How does a small protein hold on to a surface that offers oily side chains in one place and bare polar backbone in the next? It has to cover the first while finding hydrogen-bond partners for the second. That was the problem posed by this site on a bacterial adenosine deaminase domain-containing protein. Every structure and binding effect here was inferred by computation, and none was observed in an experiment.

The target sequence: MTFEDFKPAFDKVAKAGYPCTTHAGEHFGPDTILDAIEKLPVSRIGHGVRISEDESAVKEIIKKGIVLEICPGSNVSLGVYKNYSEHPFPYLRNCGCKVTLNSDDPPFFHTNIGKEYENAHTNFGLSIDNLLDITRTAINAAFIKDDEKKRLQAKVDSWKKSG

The starting design, an 84-residue minibinder: GNRFTLTFYKDKPKGRILTILIAEDIEEDGRRYNRIEVIVYRVINGERFELYREVVIVDAKDKAAFDETTDRFVDIGFDFMENN

Predicted structure:
């Protein structure tokens, strides 16, 4: 089974105008991630962490402006990466990828979005300013009205000024 | 790859209706199948409350059954999004 087999369902949802995403790349290599991006009408992709294994694929992600919705807690818990120090989140961000921090169903992985931000600070060495910038990326990628994006961005800006 | 998901949603006054469609290659007793699952949630304050779940398993060679199932499962998600 490939993304071609799944494409009719994806196209049906997209034609109806609902916001949609797909998960690819948590366990699949860069070629599968690029295939999904080429064949599906998406601006965001769930996980996509293994794109880090191919520099030319990373450049393609950046060129297309694709947002990677990364769940580091899930990746480590599932053994995709041995630990946080081996996790490619900092590398992908430093390359210029649009990355966000997410929790992947908290009851299963004993984590939540707040814990993911705390772990990114502690284990990836991300500053508060870095985490605020990651939050801006998430707001910009969200399927919400422009008014709400502006309101949330202003809220983030007030945190940066006070911190 | 052997597992793909399609997640889609609609924001509603009572909370977001979130649909997750999952297709996965499986093998049982040397035979290959596709396991197709739809889950519909209402999301309130970041918590997911299951409204519906269905699983269909089809022979990996039966493309028509795969297409029919995924098409029907998308419609289930649409129905929940329209009627909730």
């Amino acid at each position: 089974m490939t993304f071609e087999d799944f494409k009719p369902a994806f196209d049906k949802v997209a034609k109806a105008g609902y916001p949609c995403t797909t998960h690819a790349g948590e366990h699949f290599g860069p070629d599968t991630i690029l295939d999904a991006i080429e064949k599906l009408p998406v601006s965001r992709i769930g996980h996509g962490v293994r794109i880090s294994e191919d520099e030319s694929a990373v450049k393609e992600i950046i060129k297309k402006g694709i947002v990677l919705e990364i769940c580091p807690g899930s990746n480590v818990s599932l053994g995709v990466y041995k630990n946080y120090s081996e996790h490619p989140f900092p590398y992908l961000r430093n390359c210029g990828c649009k990355v966000t921090l997410n929790s992947d169903d908290p009851p299963f992985f004993h984590t939540n979005i707040g814990k993911e931000y705390e772990n990114a600070h502690t284990n990836f060495g991300l500053s508060i300013d870095n985490l605020l910038d990651i939050t801006r990326t998430a707001i910009n990628a969200a399927f919400i009205k422009d008014d709400e994006k502006k309101r949330l961005q202003a809220k983030v800006d007030s945190w940066k000024k006070s911190g | 790859g052997n597992r793909f998901t399609l997640t889609f949603y609609k924001d509603k006054p009572k909370g977001r209706i979130l649909t997750i469609l999952i297709a996965e290659d499986i093998e049982e007793d040397g035979r290959r199948y596709n396991r197709i699952e739809v889950i519909v949630y209402r999301v309130i304050n970041g918590e997911r409350f299951e409204l519906y779940r269905e699983v269909v398993i089809v022979d990996a060679k039966d493309k028509a059954a795969f297409d029919e199932t995924t098409d029907r499962f998308v419609d289930i998600g649409f129905d929940f999004m329209e009627n909730n």

The binder's first strand ran along target residues Pro19 to His23, pairing backbone to backbone. Its helix lay against the target's N-terminal helix, covering Phe6, Ala9 and Val13 and forming salt bridges with Asp5 and Lys12. A script chose the replacements, making each set on the best design so far, which also served as the comparison.

The first trial combined N34D and K63L. The binder's Asn34 had grazed target Met1, and its Lys63 had formed the salt bridge with Asp5. The ranking stayed about level, so the starting design remained. The new aspartate rested against Met1 and the leucine hardly reached Asp5, suggesting that this salt bridge was dispensable.

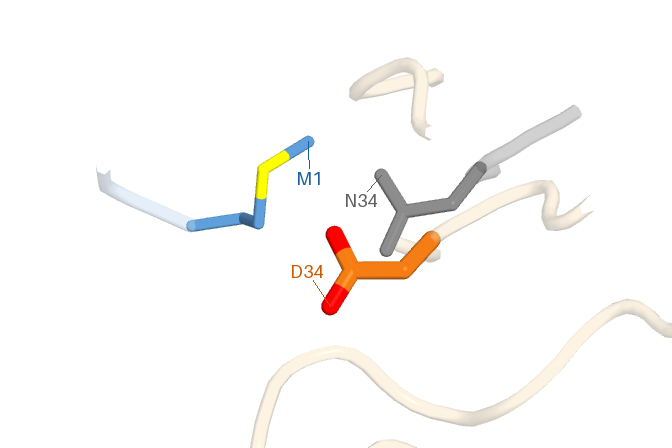
N34D beside target Met1, with the old side chain in gray, the new one in orange and target residues in blue. Here and below, any dashes link polar atoms that lie close in one sampled model; the description keeps to bonds found in a majority of the models.

Trial 2 made F8M and E24K. The binder's Phe8 had lain on target Val13 and Cys20, while its Glu24 brushed Met1. Predicted affinity hardly moved, and neither replacement was kept. Methionine held Val13 but let go of Cys20, so a flexible hydrophobic chain seemed an adequate substitute for the ring.

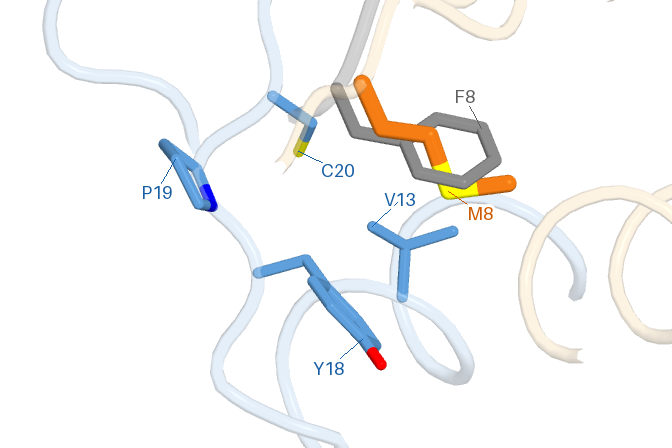
F8M with target Val13, Tyr18, Pro19 and Cys20.

In trial 3 came N2L, where asparagine had leaned on target Phe28, and D67K, where aspartate had skimmed target Asp5. Computed binding was essentially unchanged, and the pair was set aside. Leucine reached only the same Phe28, and lysine found no lasting partner despite the nearby acid.

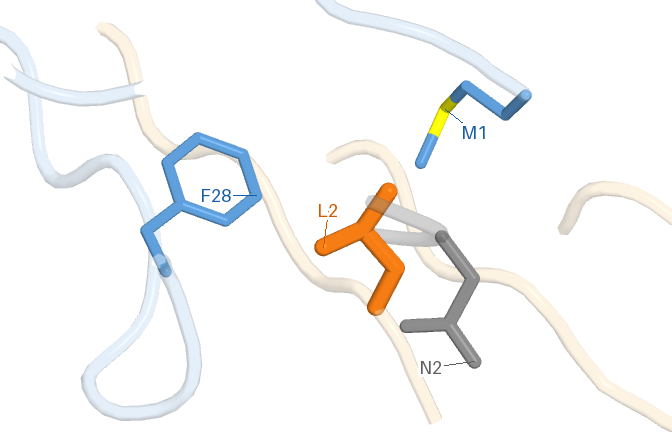
N2L near target Met1 and Phe28.

Trial 4 paired F8Y with K63F, replacing the ring on target Val13 and Cys20 and the lysine bridged to Asp5. It ranked alongside the starting design, which stayed. Tyrosine added a contact with target Tyr18, while phenylalanine made no stable contact. Again the Asp5 bridge disappeared without an evident cost.

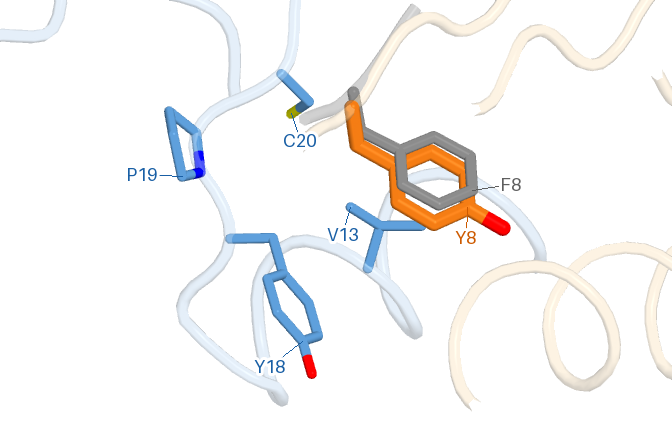
F8Y among target Val13, Tyr18, Pro19 and Cys20.

Trial 5 brought A23K, R48E and F66Y. The binder's Ala23 and Phe66 had both covered target Met1 and Phe6, with Phe66 also touching Asp5; its Arg48 had no regular partner. Computed binding went down, and all three were dropped. The lysine formed a salt bridge with target Asp5, the tyrosine hydrogen-bonded to that residue's backbone, and the glutamate grazed Pro106 and Pro107. Neither lysine nor tyrosine touched Phe6, so polar contacts may have been a poor trade for hydrophobic cover.

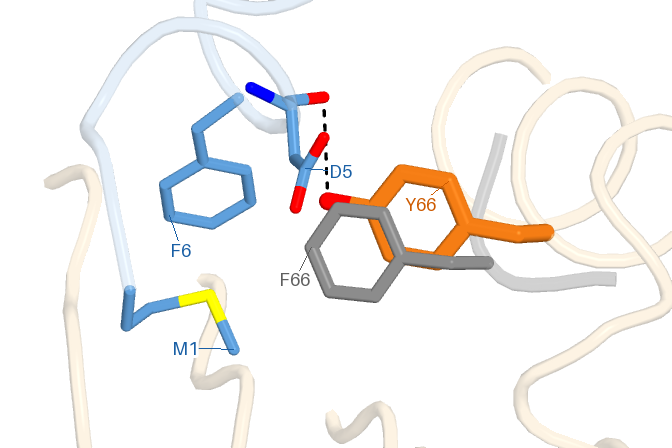
F66Y with target Met1, Asp5 and Phe6.

For trial 6 the replacements were Y9P and T70Q. The binder's Tyr9 had lain against target Pro19 and Phe143, with a backbone hydrogen bond to Pro19, and its Thr70 had just reached Ala9. Predicted affinity rose, making this the best design so far. Proline, which lacks a backbone NH, gave up the hydrogen bond but kept both packing partners. The longer glutamine bonded to the backbone of target Asp5 and Ala9 and touched Pro8 and Ala9. Either its reach or proline's stiffening of the strand could have helped.

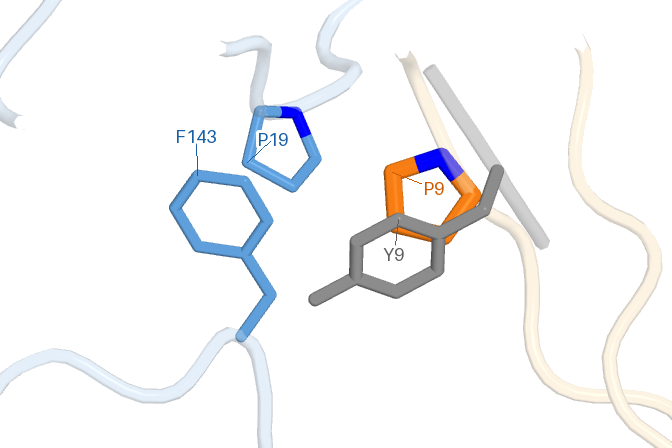
Y9P against target Pro19 and Phe143.

Trial 7 tested T5I and T7E. The binder's Thr5 had hydrogen-bonded to target Thr22 and His23, and its Thr7 had paired with the backbone of Thr21. The ranking showed no real difference, and both were left behind. Isoleucine kept the backbone bond to Thr22 and still lay on His23, but lost the hydrogen bond to it, while glutamate gained one. The exchange may have evened out.

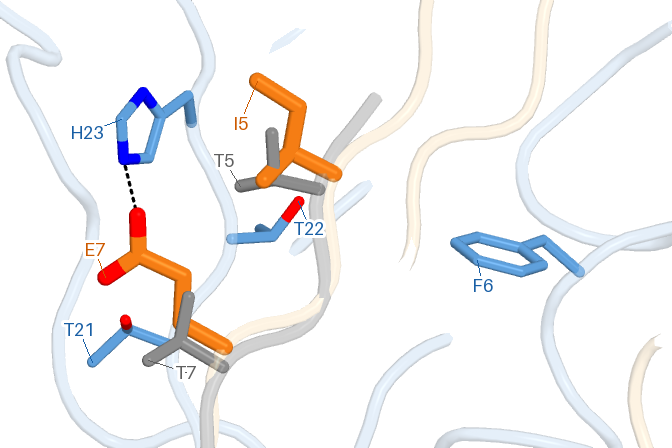
T5I and T7E with target Thr21, Thr22 and His23.

Trial 8 joined N2M to T5I. The binder's Asn2 was by then only brushing target Met1 and Phe28, and its Thr5 still bonded to Thr22 and His23. This design ranked higher, and both replacements were carried forward. Methionine spread across target Phe3, Phe28 and Thr32, farther than leucine had reached, while isoleucine behaved as before. That extra hydrophobic cover was a plausible explanation, although neither replacement was tested alone.

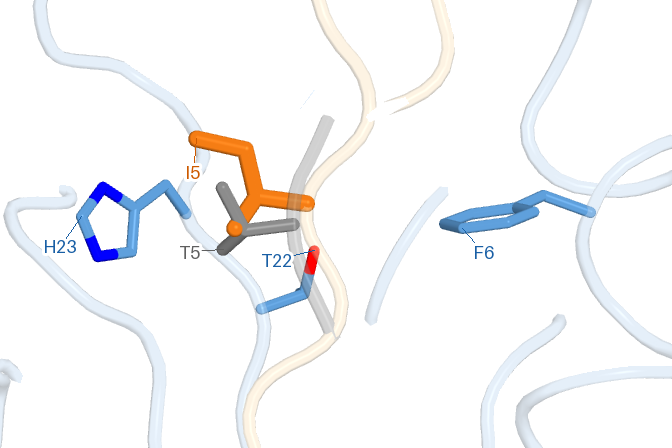
T5I beside target Phe6, Thr22 and His23.

Next, trial 9 made E24Y, E47D and R48F. The binder's Glu24 had skimmed target Met1, its Glu47 had no steady partner, and its Arg48 rested on Pro106. Computed binding held about steady, and none was adopted. Each newcomer repeated its predecessor's contacts, or lack of them, so the added rings probably found little more to bury.

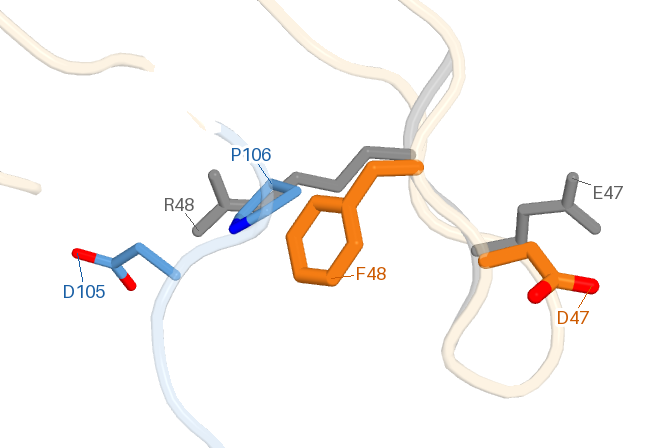
R48F and E47D near target Asp105 and Pro106.

Trial 10 introduced M2F, at the methionine spanning target Phe3, Phe28 and Thr32, and N45Y, at a loop residue with no lasting target contact. The pair was expected to reduce affinity and was discarded. Phenylalanine retained only Phe28, and tyrosine engaged nothing. A rigid ring perhaps could not follow this surface as methionine had.

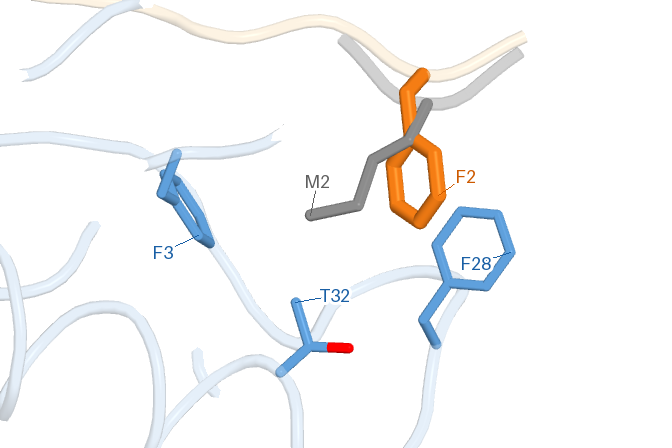
M2F with target Phe3, Phe28 and Thr32.

In trial 11 the replacements were I5L and D25E. The binder's Ile5 had bonded to target Thr22 and lain on His23, and its Asp25 had hydrogen-bonded to the backbone of Met1. Predicted affinity was much the same, so the best design so far stood. Leucine reproduced isoleucine's contacts, while glutamate lost the Met1 bond, which apparently counted for little.

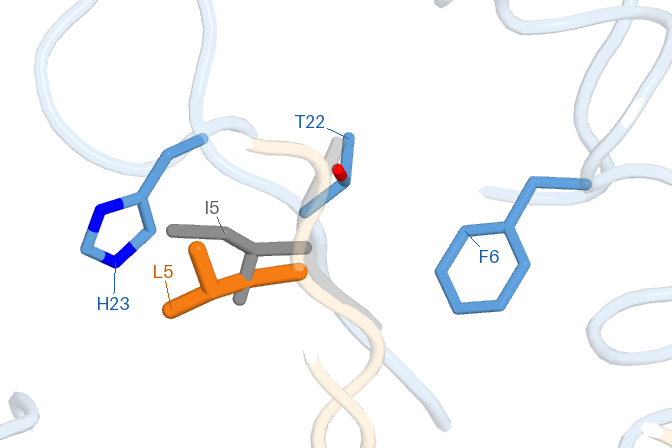
I5L next to target Phe6, Thr22 and His23.

Trial 12 combined F4W and M81V. The binder's Phe4 had nestled among target Met1, Thr2, Phe3 and Phe6, and its Met81 had covered Tyr18. The design ranked lower and was not kept. Tryptophan shifted toward target Phe28 and Thr32, leaving Met1 and Thr2, and the binder's Met2 lost Phe3 and Thr32. The bigger ring may have crowded out its neighbor, though the short valine also fell nearly out of reach of Tyr18.

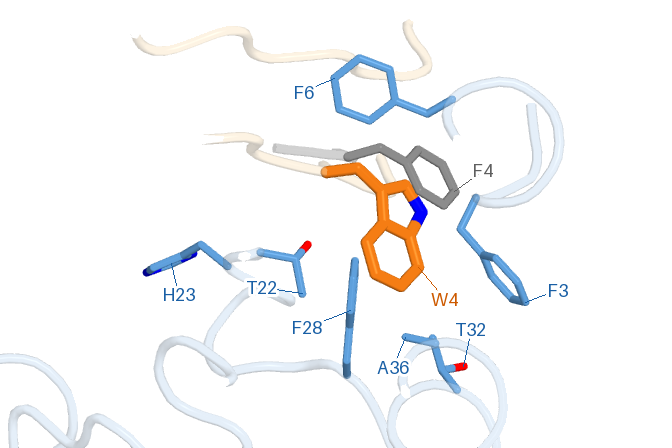
F4W among target Phe3, Phe6, Phe28 and Thr32.

Trial 13 made T7E, R32P and D67S. The binder's Thr7 had paired with target Thr21 and touched Pro107, while its Arg32 and Asp67 had only grazed Met1 and Asp5, respectively. Computed binding went up, and this became the best design so far. Glutamate kept the strand pairing and added a hydrogen bond to target His23; proline and serine made no sustained contact. That bond may have helped, but T7E had brought no net gain in trial 7, so a stiffer binder or the removal of an acid near Asp5 could also have mattered.

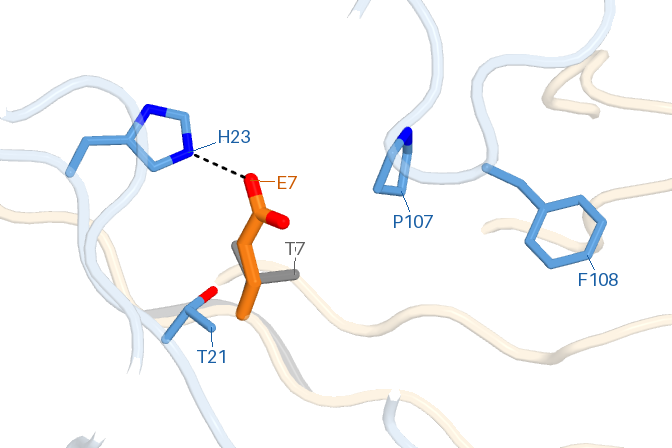
T7E with target Thr21, His23, Pro107 and Phe108.

Trial 14 tried R48K and Q70M. The binder's Arg48 was now just brushing target Asp105 and Pro106, and its Gln70 was bonded to the backbone of Asp5 and Ala9. Predicted affinity fell sharply, and the pair was rejected. Lysine settled on target Pro106, and methionine touched Phe6 and Ala9 but could not replace the amide's hydrogen bonds. Their loss was a likely cause, though the binder's Met2 also lost Phe3 and Thr32, and its Glu7 released His23.

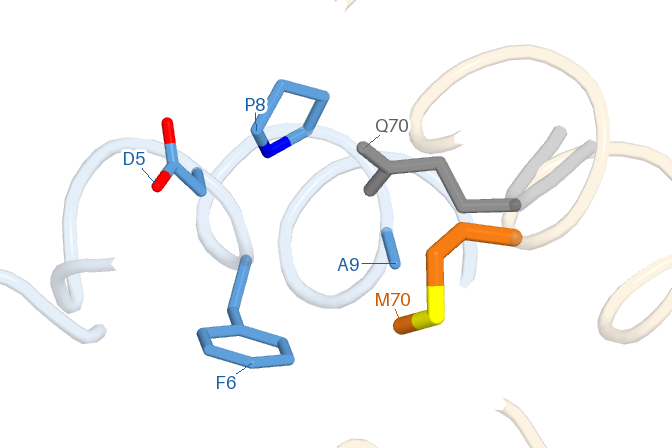
Q70M beside target Asp5, Phe6, Pro8 and Ala9.

Trial 15 brought E28R, A64E and F66W. Of these binder positions only Phe66 had been engaged, on target Met1 and Asp5. No appreciable change in affinity was predicted, and none was retained. Tryptophan stayed on Met1 and hydrogen-bonded to the backbone of Asp5, while the other two remained unengaged. The larger ring seemed tolerable here.

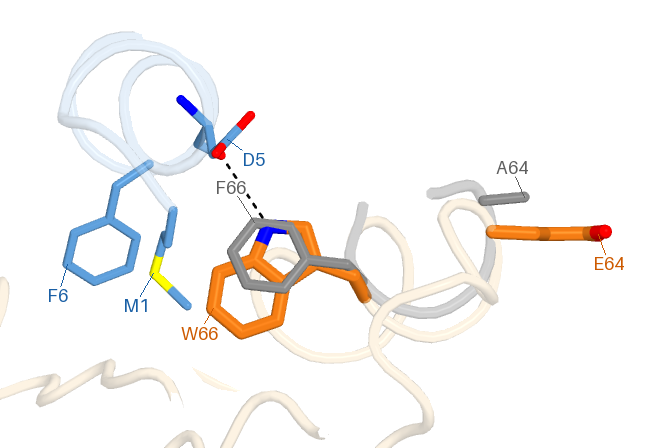
F66W and A64E with target Met1, Asp5 and Phe6.

Trial 16 paired I5E with R48K, replacing the isoleucine on target Thr22 and His23 and the arginine at the fringe of Asp105 and Pro106. It ranked far lower and was dropped. Glutamate kept the old contacts and even hydrogen-bonded to His23, while lysine held nothing. The binder's Met2 again lost target Phe3 and Thr32, and its Gln70 lost the bond to Ala9. Partly burying a second acid by His23 may have been costly, but R48K was shared with trial 14 and could have contributed to both drops.

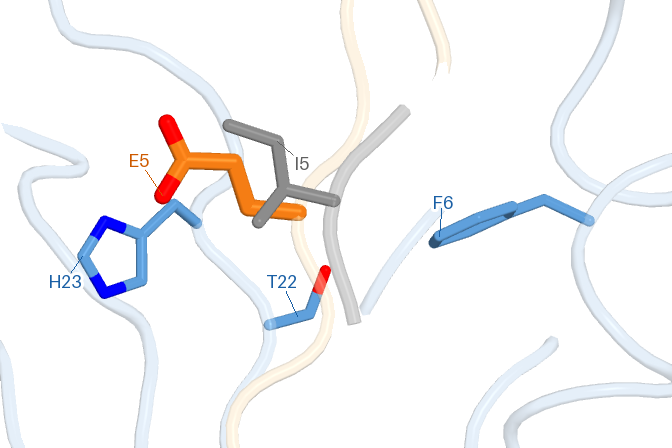
I5E near target Phe6, Thr22 and His23.

Trial 17 made E7I, D75E and F78Y. The binder's Glu7 had bonded to target Thr21 and His23, its Asp75 had formed a salt bridge with Lys12, and its Phe78 had covered Lys12, Val13, Ala16 and Tyr18. Computed binding went down steeply, so none was kept. Isoleucine lost the His23 hydrogen bond, and tyrosine left Val13 while bonding to the backbone of Lys12. The new glutamate kept its salt bridge, but the binder's Asp71 lost its own. Disturbed packing between the helices probably shared the blame with the missing His23 bond.

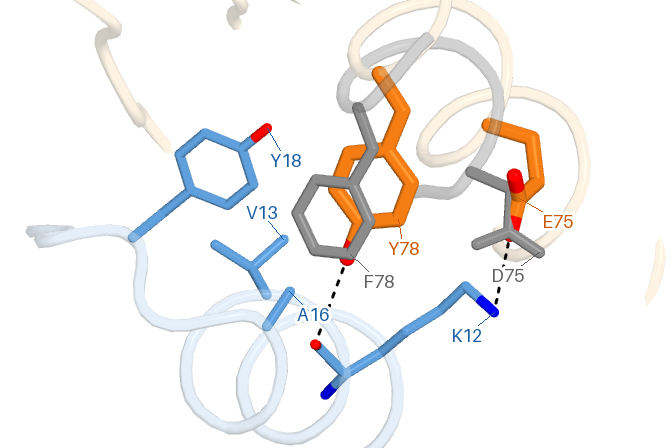
F78Y and D75E with target Lys12, Val13, Ala16 and Tyr18.

Trial 18 combined L6A, D75S and F78R. The binder's Leu6 had filled the space among target Phe6, Ala9, Phe10 and Cys20, while its Asp75 bridged to Lys12 and its Phe78 covered the patch from Lys12 to Tyr18. These replacements were expected to reduce affinity greatly and were discarded. Alanine reached only Phe6 and Phe10, serine gave up the salt bridge, and arginine left the hydrophobic patch and set its positive charge near Lys12. Any of these could have hurt.

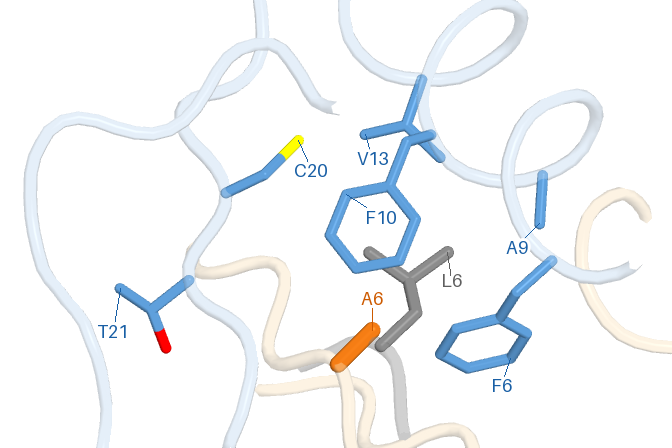
L6A among target Phe6, Ala9, Phe10 and Cys20.

The best design overall came from trial 13 and carried N2M, T5I, T7E, Y9P, R32P, D67S and T70Q. It ranked far higher than the start, with a confidently predicted interface.

Its sequence: GMRFILEFPKDKPKGRILTILIAEDIEEDGRPYNRIEVIVYRVINGERFELYREVVIVDAKDKAAFSETQDRFVDIGFDFMENN

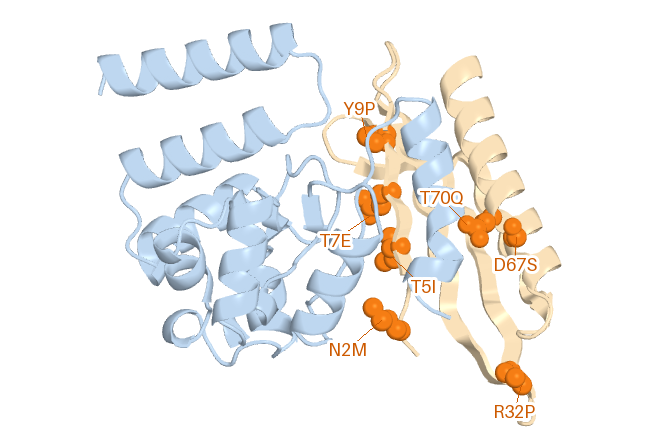
The whole final complex, with the target pale blue, the binder pale orange and side chains that differ from the start as orange spheres.

So what did this target want? The predictions favored a binder strand paired with target Thr21 and Thr22 and lined with hydrophobic side chains: flexible methionine at position 2 across Phe3, Phe28 and Thr32, phenylalanine at 4, leucine at 6, and an aromatic or methionine at 8. Beside target His23, they favored isoleucine or leucine at binder position 5 and glutamate at 7, while proline at 9 suited Pro19 and Phe143. Along the binder's helix, they favored glutamine at 70 for the target's backbone, aspartates at 71 and 75 for Lys12, and hydrophobic cover from Val74, Phe78 and Met81, with Ala23 on the neighboring strand helping to shield target Phe6.

Because replacements came in groups, the cautions were inferences too. The predictions argued against bulkier rings at binder positions 2 and 4, shrinking Leu6, an acid at 5, losing the amide at 70, lysine at 48, and polar or charged groups at 23 and 78. Above all, they favored adding hydrogen bonds only where the hydrophobic cover stayed intact.